Substitutions in a nanobody modelled against phosphoribosyl-AMP cyclohydrolase

The target was phosphoribosyl-AMP cyclohydrolase from Tractidigestivibacter sp., an enzyme of histidine biosynthesis. The sequence used, possibly a single domain of the protein, was: MSHSDAQYTYSGERPSPVSLPDARIRFDERGLVPVVVQQSGTGEVLMVAWSNREALERTIRTRTSWFWSRSRKEFWNKGATSGNVQQVRHVLVDCDADAIVYVVDSPGPACHTGHRSCFFREVPLA

The binder was a 125-residue nanobody with the starting sequence: QVQLQESGGGLVQPGGSLRLSCAASGLTSSIKATGWFRQAPGKEREFVAMINRKGSYTDYADSVKGRFTISRDNGKNTVYLQMDSLKPEDTAVYYCAAYLDGDKGVSNPSNYNSWGQGTQVTVSS

Here is the predicted structure of the unmutated complex.
């Protein structure tokens, strides 16, 4: 069986390839783009964080998830101290190029609360 | 309280090697990661390498990748920095530091809570 990480769209469609420069990522006025982190295979949304250009470049180069902390004005690598580093399998860019998905293999909890996903609370619908 | 003591610095010729040690004492169970930083005269303290408590994750400054190796001996609360292929630009005071908080940048010296006194490394012919 080939390693079909290429079948990582949830519709079964293969994303169109684009180089990072040609993607023309639209960073906001603070130089940031939102990043959704999604578990490979299940599609579970694990967390949302922010990236600047250099953090995005580090992610692509290292295949680990790098972010920019707005409050601390610093780069950070999710899981660096715990050892639960997110292994990035794909980097997806939305149609307007103003949001990014990291499709990852996450070996442990993505949330500081110990939950697998930071999205563990639900607001009921009416 | 965490106390850190560096050792192993000295004078070495270009191309040579040194091994630095960082011995931790006190509340060593609170250490989540150990980092090495260096400061040359007139420059800001810069990140060199880090290793997490488990030894399962390391990171290096681009300038030292492939030449420096960080490791730890969990039984002795000691972290090592093996420095190979040393260059004159590696000349600096080297500091080890303990990181006690989680989920902050590991290359930012402001995030490290305890620091050693430093050990001088001089690379010259």
């Amino acid at each position: 069986m080939s390693h079909s990480d290429a079948q990582y769209t949830y519709s079964g469609e293969r994303p169109s390839p684009v180089s990072l420069p040609d993607a023309r990522i639209r960073f906001d006025e603070r130089g940031l783009v939102p990043v959704v982190v999604q578990q490979s295979g299940t599609g579970e949304v694990l967390m949302v964080a922010w990236s600047n250009r250099e953090a995005l470049e580090r992610t692509i180069r290292t295949r680990t998830s790098w972010f920019w902390s707005r409050s601390r004005k610093e780069f950070w690598n999710k899981g660096a101290t715990s050892g639960n580093v997110q292994q990035v399998r794909h980097v997806l860019v939305d149609c307007d190029a103003d949001a990014i998905v990291y499709v990852v293999d996450s070996p442990g909890p993505a949330c500081h609360t110990g939950h697998r996903s930071c999205f563990f609370r639900e607001v009921p619908l009416a | 309280q965490v106390q850190l003591q560096e050792s192993g610095g000295g004078l070495v010729q270009p191309g040579g090697s040194l091994r630095l040690s960082c011995a931790a004492s006190g509340l060593t169970s609170s250490i989540k990661a150990t980092g090495w930083f260096r400061q040359a005269p007139g420059k800001e303290r810069e990140f060199v390498a880090m290793i997490n408590r488990k030894g399962s994750y390391t990171d290096y400054a681009d300038s030292v990748k492939g030449r420096f190796t960080i490791s730890r001996d969990n039984g002795k609360n000691t972290v090592y920095l093996q420095m190979d292929s040393l260059k004159p630009e590696d000349t600096a005071v080297y500091y080890c530091a303990a990181y006690l908080d989680g989920d902050k940048g590991v290359s930012n010296p402001s995030n490290y809570n305890s620091w050693g006194q430093g050990t001088q490394v001089t690379v010259s012919s």

The site comprised target strand residues W66 and E74 to N77, the loop from K78 to G83, further loop residues T64, R72 and V85, and a helical edge bearing R58, R61 and T62. Both chains are numbered sequentially, without an antibody numbering scheme. All structures and changes in binding described here were computed, and none was measured. Each mutant was made from the running best and compared with it.

The first mutant combined K32->Y in CDR1 with N108->H in CDR3. Binder K32 had only grazed target T81, whereas N108 had hydrogen-bonded to target E74. The pair underperformed in silico and was dropped. No reliable pose emerged, so although losing the E74 bond was a plausible cause, neither substitution could be singled out.

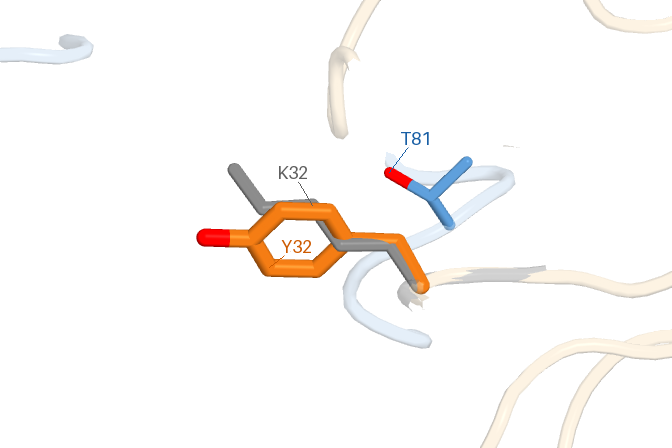
K32->Y near target T81, with the mutant overlaid on the earlier pose and, as in all close-ups, the old side chain gray, the new one orange and target residues blue. These views use one predicted model apiece and draw its polar contacts as dashes; the description keeps to bonds found in a majority of the models.

In CDR2, Y57->N replaced a ring that hydrogen-bonded to target N77 and lay against A80 and V85. The predicted effect was positive, and the mutant became the running best. The asparagine bonded to the backbone of target A80, suggesting that a small polar group meeting the loop's main chain could make up for the ring's contacts.

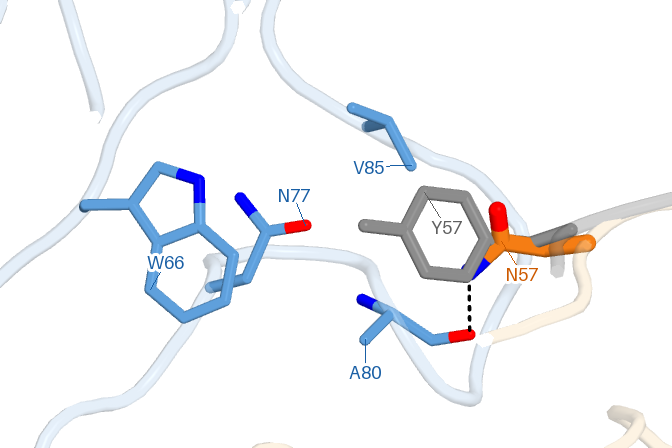
Y57->N with target W66, N77, A80 and V85.

D59->Y in CDR2 was then paired with K104->N in CDR3. Binder D59 had no consistent partner, and K104 rested against target R72. This mutant came out ahead in the prediction, and both substitutions were kept. Y59 packed against target W66, N77 and A80 and hydrogen-bonded to N77, while N104 stayed against R72 and bonded to it. New hydrogen bonds also joined binder N57 to the G79 backbone, the binder G102 backbone to T81, and binder N111 to R72. Added aromatic packing and the removal of a positive charge beside an arginine could each have contributed, but they were not tested apart.

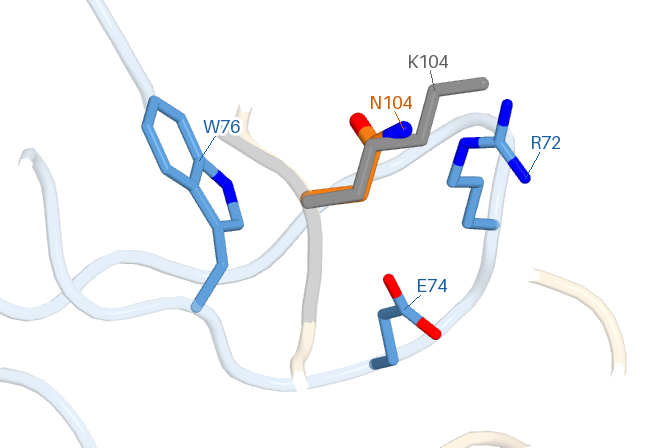
K104->N with target R72, E74 and W76.

G105->A added a methyl group to a CDR3 glycine whose backbone hydrogen-bonded to target E74. The predicted effect was strongly negative, and the glycine stayed. The mutant could not be placed on the target with confidence. Possibly the loop, as it then sat, needed glycine's small size or flexibility.

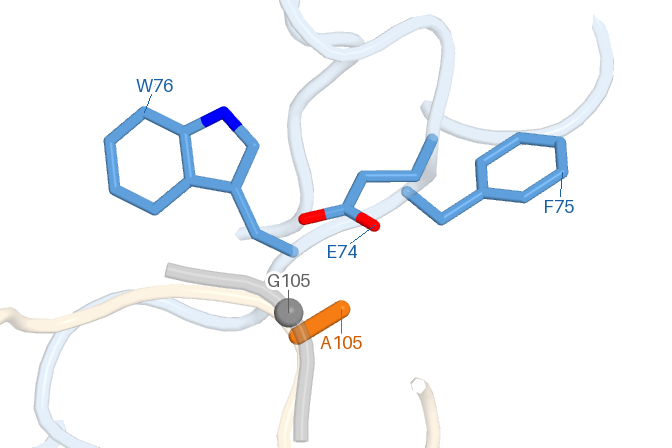
G105->A with target E74, F75 and W76.

N57->Y restored the tyrosine in place of an asparagine now bonded to the backbones of target G79 and A80. The prediction was essentially unchanged, so N57 remained. The ring hydrogen-bonded to target T64 and N77 and packed on N77, A80 and V85. Binder D62 gained a salt bridge to target R61 and binder V106 reached A80, but Y59 lost its hold on N77 and A80. The two tyrosines appeared to compete for one patch, with gains and losses cancelling.

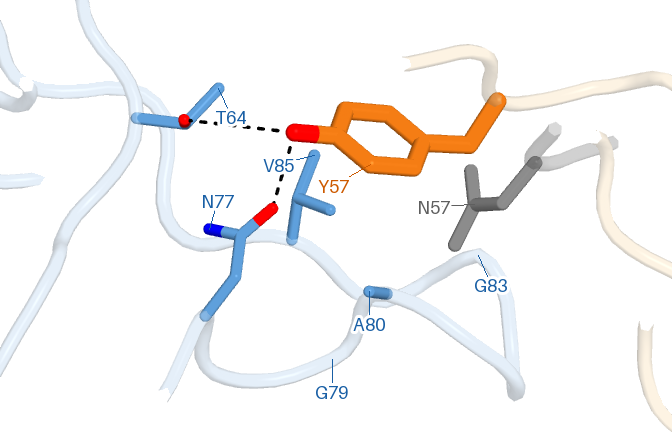
N57->Y with target T64, N77, G79, A80, G83 and V85.

S56->Q lengthened a CDR2 side chain that only brushed target G83. It was expected neither to help nor to hurt, and was not adopted. The glutamine found no lasting partner, as might be expected at the rim of an interface.

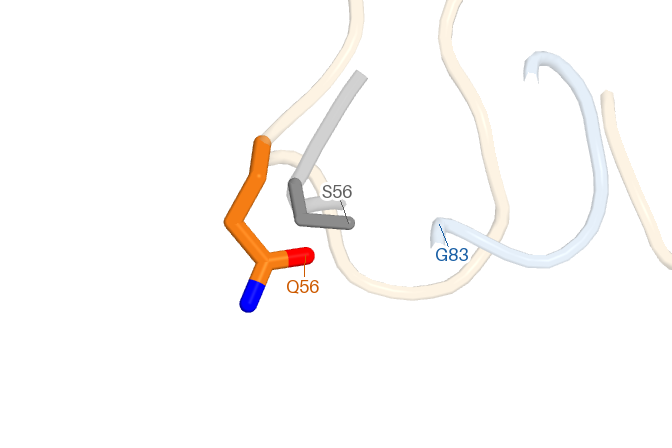
S56->Q with target G83.

S107->L placed a hydrophobic group at a CDR3 position that had no stable contact with the target. The mutant came out behind in the prediction and was set aside. The leucine did pack on target W66, binder K32 settled against T81, and binder D103 met G79 and the A80 backbone. However, D103 lost its salt bridge to target K78, binder N57 its bond to G79, and binder M50 its packing on A80. In this background, reaching the tryptophan seemed to cost more than it returned.

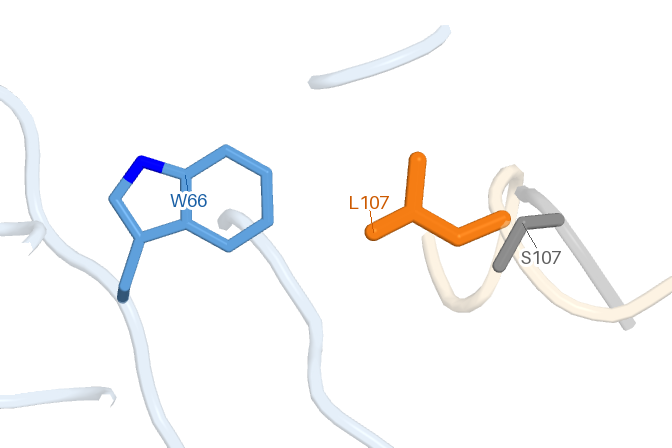
S107->L with target W66.

G102->A altered another CDR3 glycine, whose backbone hydrogen-bonded to target T81. This substitution was expected to hurt and was not kept. The alanine scarcely reached T81, and neighboring D103 bonded to that residue instead and packed on target G79. The methyl group may have shifted the loop into a poorer fit.

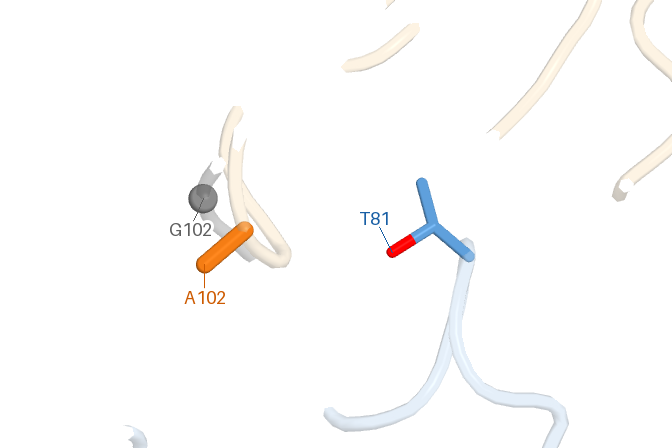
G102->A with target T81.

S56->D introduced a negative charge at the serine bordering target G83. It underperformed in silico, leaving the running best unchanged. The aspartate remained just as peripheral, while binder D103 gained packing on target K78 and binder N57 lost its bond to G79. Since glutamine had been tolerated, the unpaired charge may have been responsible, although the contacts did not settle this.

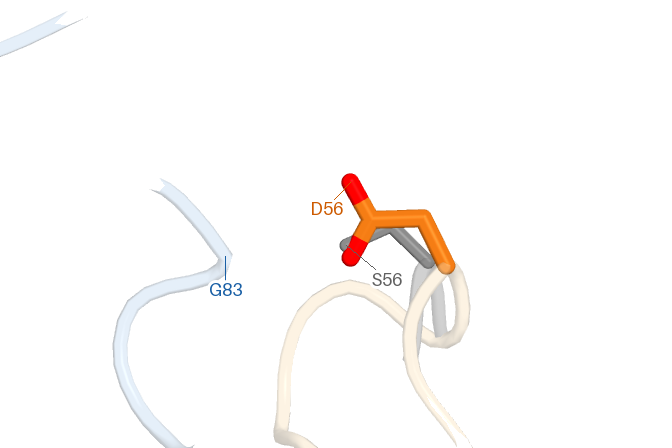
S56->D with target G83.

N111->E exchanged a CDR3 amide that hydrogen-bonded to both target R72 and E74 for a carboxylate. The mutant fell far behind in the prediction and was discarded. No dependable pose was obtained. An amide can both donate and accept hydrogen bonds, suiting these oppositely charged partners, whereas the longer glutamate would probably be repelled by E74.

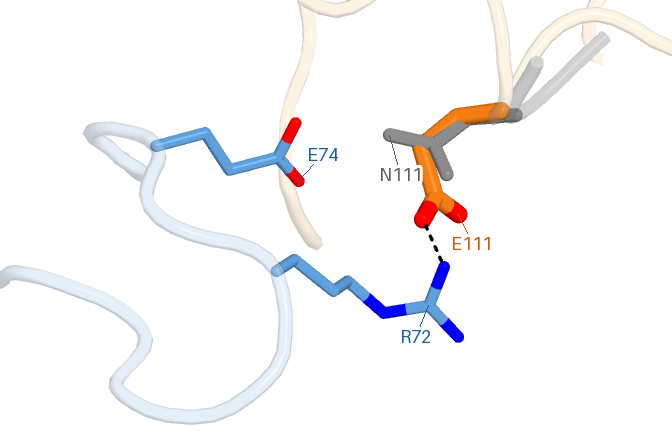
N111->E with target R72 and E74.

N57->Y and S107->L were next made together, replacing the asparagine bonded to the target G79 and A80 backbones and the unengaged serine. The double mutant outperformed the running best in silico and took its place. Y57 hydrogen-bonded to target N77 and packed on N77, A80 and V85, and L107 lay against W66. As with the tyrosine alone, binder D62 paired with target R61, V106 reached A80, and Y59 gave up N77 and A80. Neither substitution had helped singly, so the predicted gain belonged to the combination. Perhaps the leucine's disturbance of contacts around G79 and A80 mattered less once the tyrosine held that region.

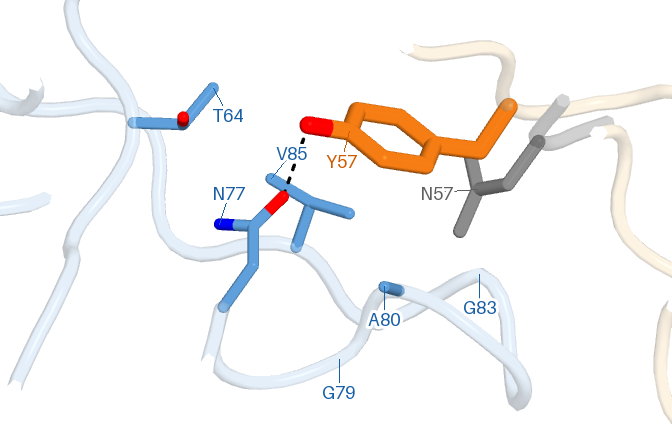
N57->Y with target T64, N77, G79, A80, G83 and V85.

D103->I removed a CDR3 charge that by now made only glancing contact with target T81. The predicted effect was neutral, and the aspartate was retained. The isoleucine packed on target R72 to no evident advantage. With its salt bridge to target K78 already gone, the position apparently contributed little.

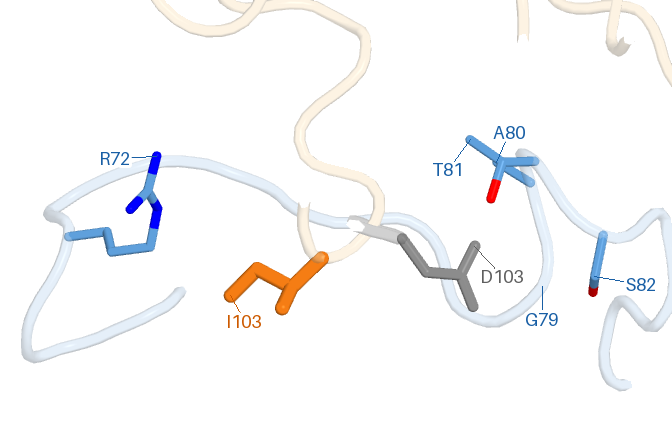
D103->I with target R72, G79, A80, T81 and S82.

G105->A was tried again in this background, where the glycine no longer bonded to target E74 and merely skirted E74, F75 and W76. The mutant came out ahead in the prediction and became the running best. The alanine packed on E74, and binder N104 gained packing on target A80. The earlier substitutions had probably reseated CDR3, leaving room for a methyl group that had previously been highly unfavorable.

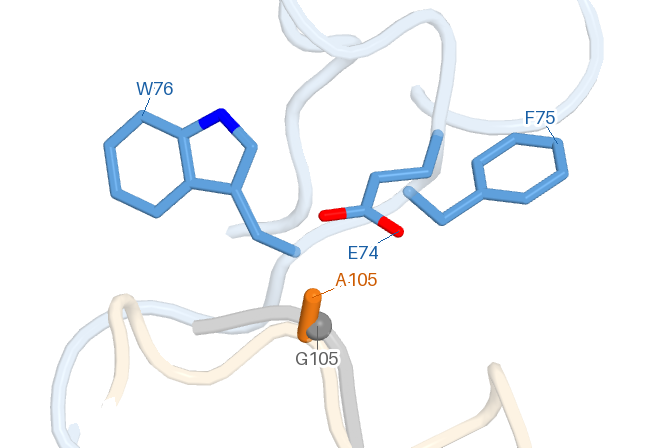
G105->A with target E74, F75 and W76.

A105->L enlarged the side chain that now rested on target E74. It was expected to hurt considerably, and the alanine was kept. The leucine lay instead against target W66, N77 and A80 and formed a main-chain hydrogen bond with N77, while binder G102 and D103 gained bonds to the target loop. Binder N104, however, lost its own main-chain bond to N77, Y57 its packing on N77, and Y59 its hydrogen bond to target R58. The bulkier residue seemed to have pushed CDR3 out of register, which its new contacts did not offset.

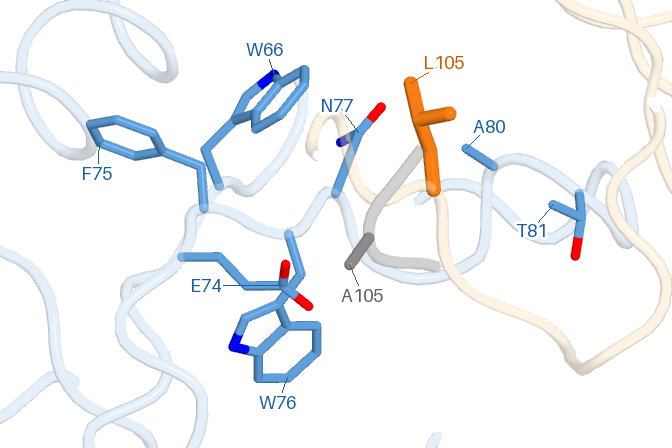
A105->L with target W66, E74 to N77, A80 and T81.

N104->L was combined with L107->M. Binder N104 had a main-chain hydrogen bond with target N77, bonded to the A80 and T81 backbones and the T81 side chain, and packed on A80, while L107 rested on W66. The mutant underperformed by a wide margin in silico and was not carried forward. L104 only packed on target R72, whereas M107 kept W66 and added R58. Binder D103, A105 and N108 gained contacts with T81, W76 and E74, respectively, but Y59 lost its bond to R58. Loss of the asparagine's polar network was the likelier cause, though the methionine's share was not isolated.

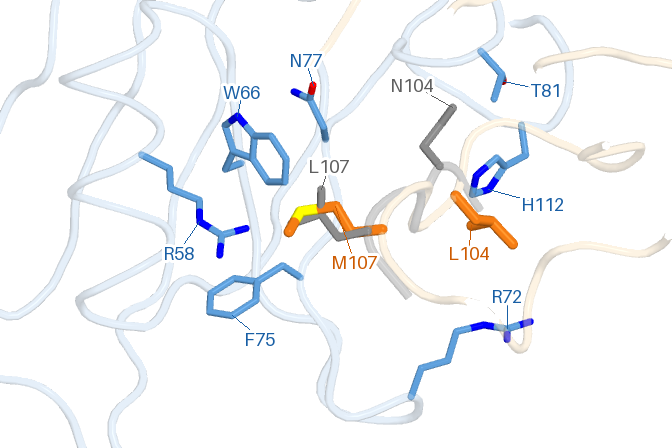
N104->L and L107->M with target R58, W66, R72, F75, N77, T81 and H112.

The best design overall carried D59->Y, K104->N, G105->A and S107->L, with position 57 back at tyrosine. It far outperformed the starting nanobody in silico and had a confidently modelled interface. Its sequence was: QVQLQESGGGLVQPGGSLRLSCAASGLTSSIKATGWFRQAPGKEREFVAMINRKGSYTYYADSVKGRFTISRDNGKNTVYLQMDSLKPEDTAVYYCAAYLDGDNAVLNPSNYNSWGQGTQVTVSS

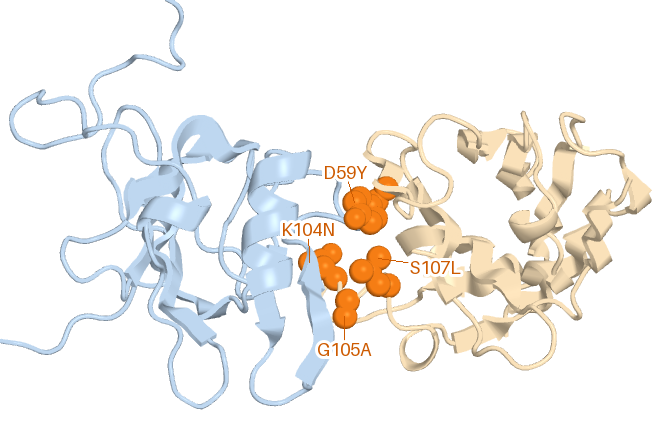
The whole final complex, with the target pale blue, the binder pale orange and side chains that differ from the start as orange spheres.

Taken together, the predictions favored a binder that met the target's polar groups with neutral amides: N104 along N77, A80 and T81, N108 at E74, and N111 between R72 and E74. They also favored aromatic or aliphatic packing, with binder Y57 over N77, A80 and V85, V106 on A80, and Y59 and L107 on W66, the leucine helping only alongside Y57. Binder K32, N52 and Y99 surrounded target T81, while Y59 and D62 engaged R58 and R61 on the helical edge.

The predictions favored small residues where CDR3 ran close to the target, namely glycine at binder position 102 and, once Y57 and L107 were present, alanine at 105. They disfavored leucine at 105, acidic residues at 56 and 111 and, less certainly, replacing the asparagines at 104 and 108. Additional contacts were often no advantage when they displaced existing ones.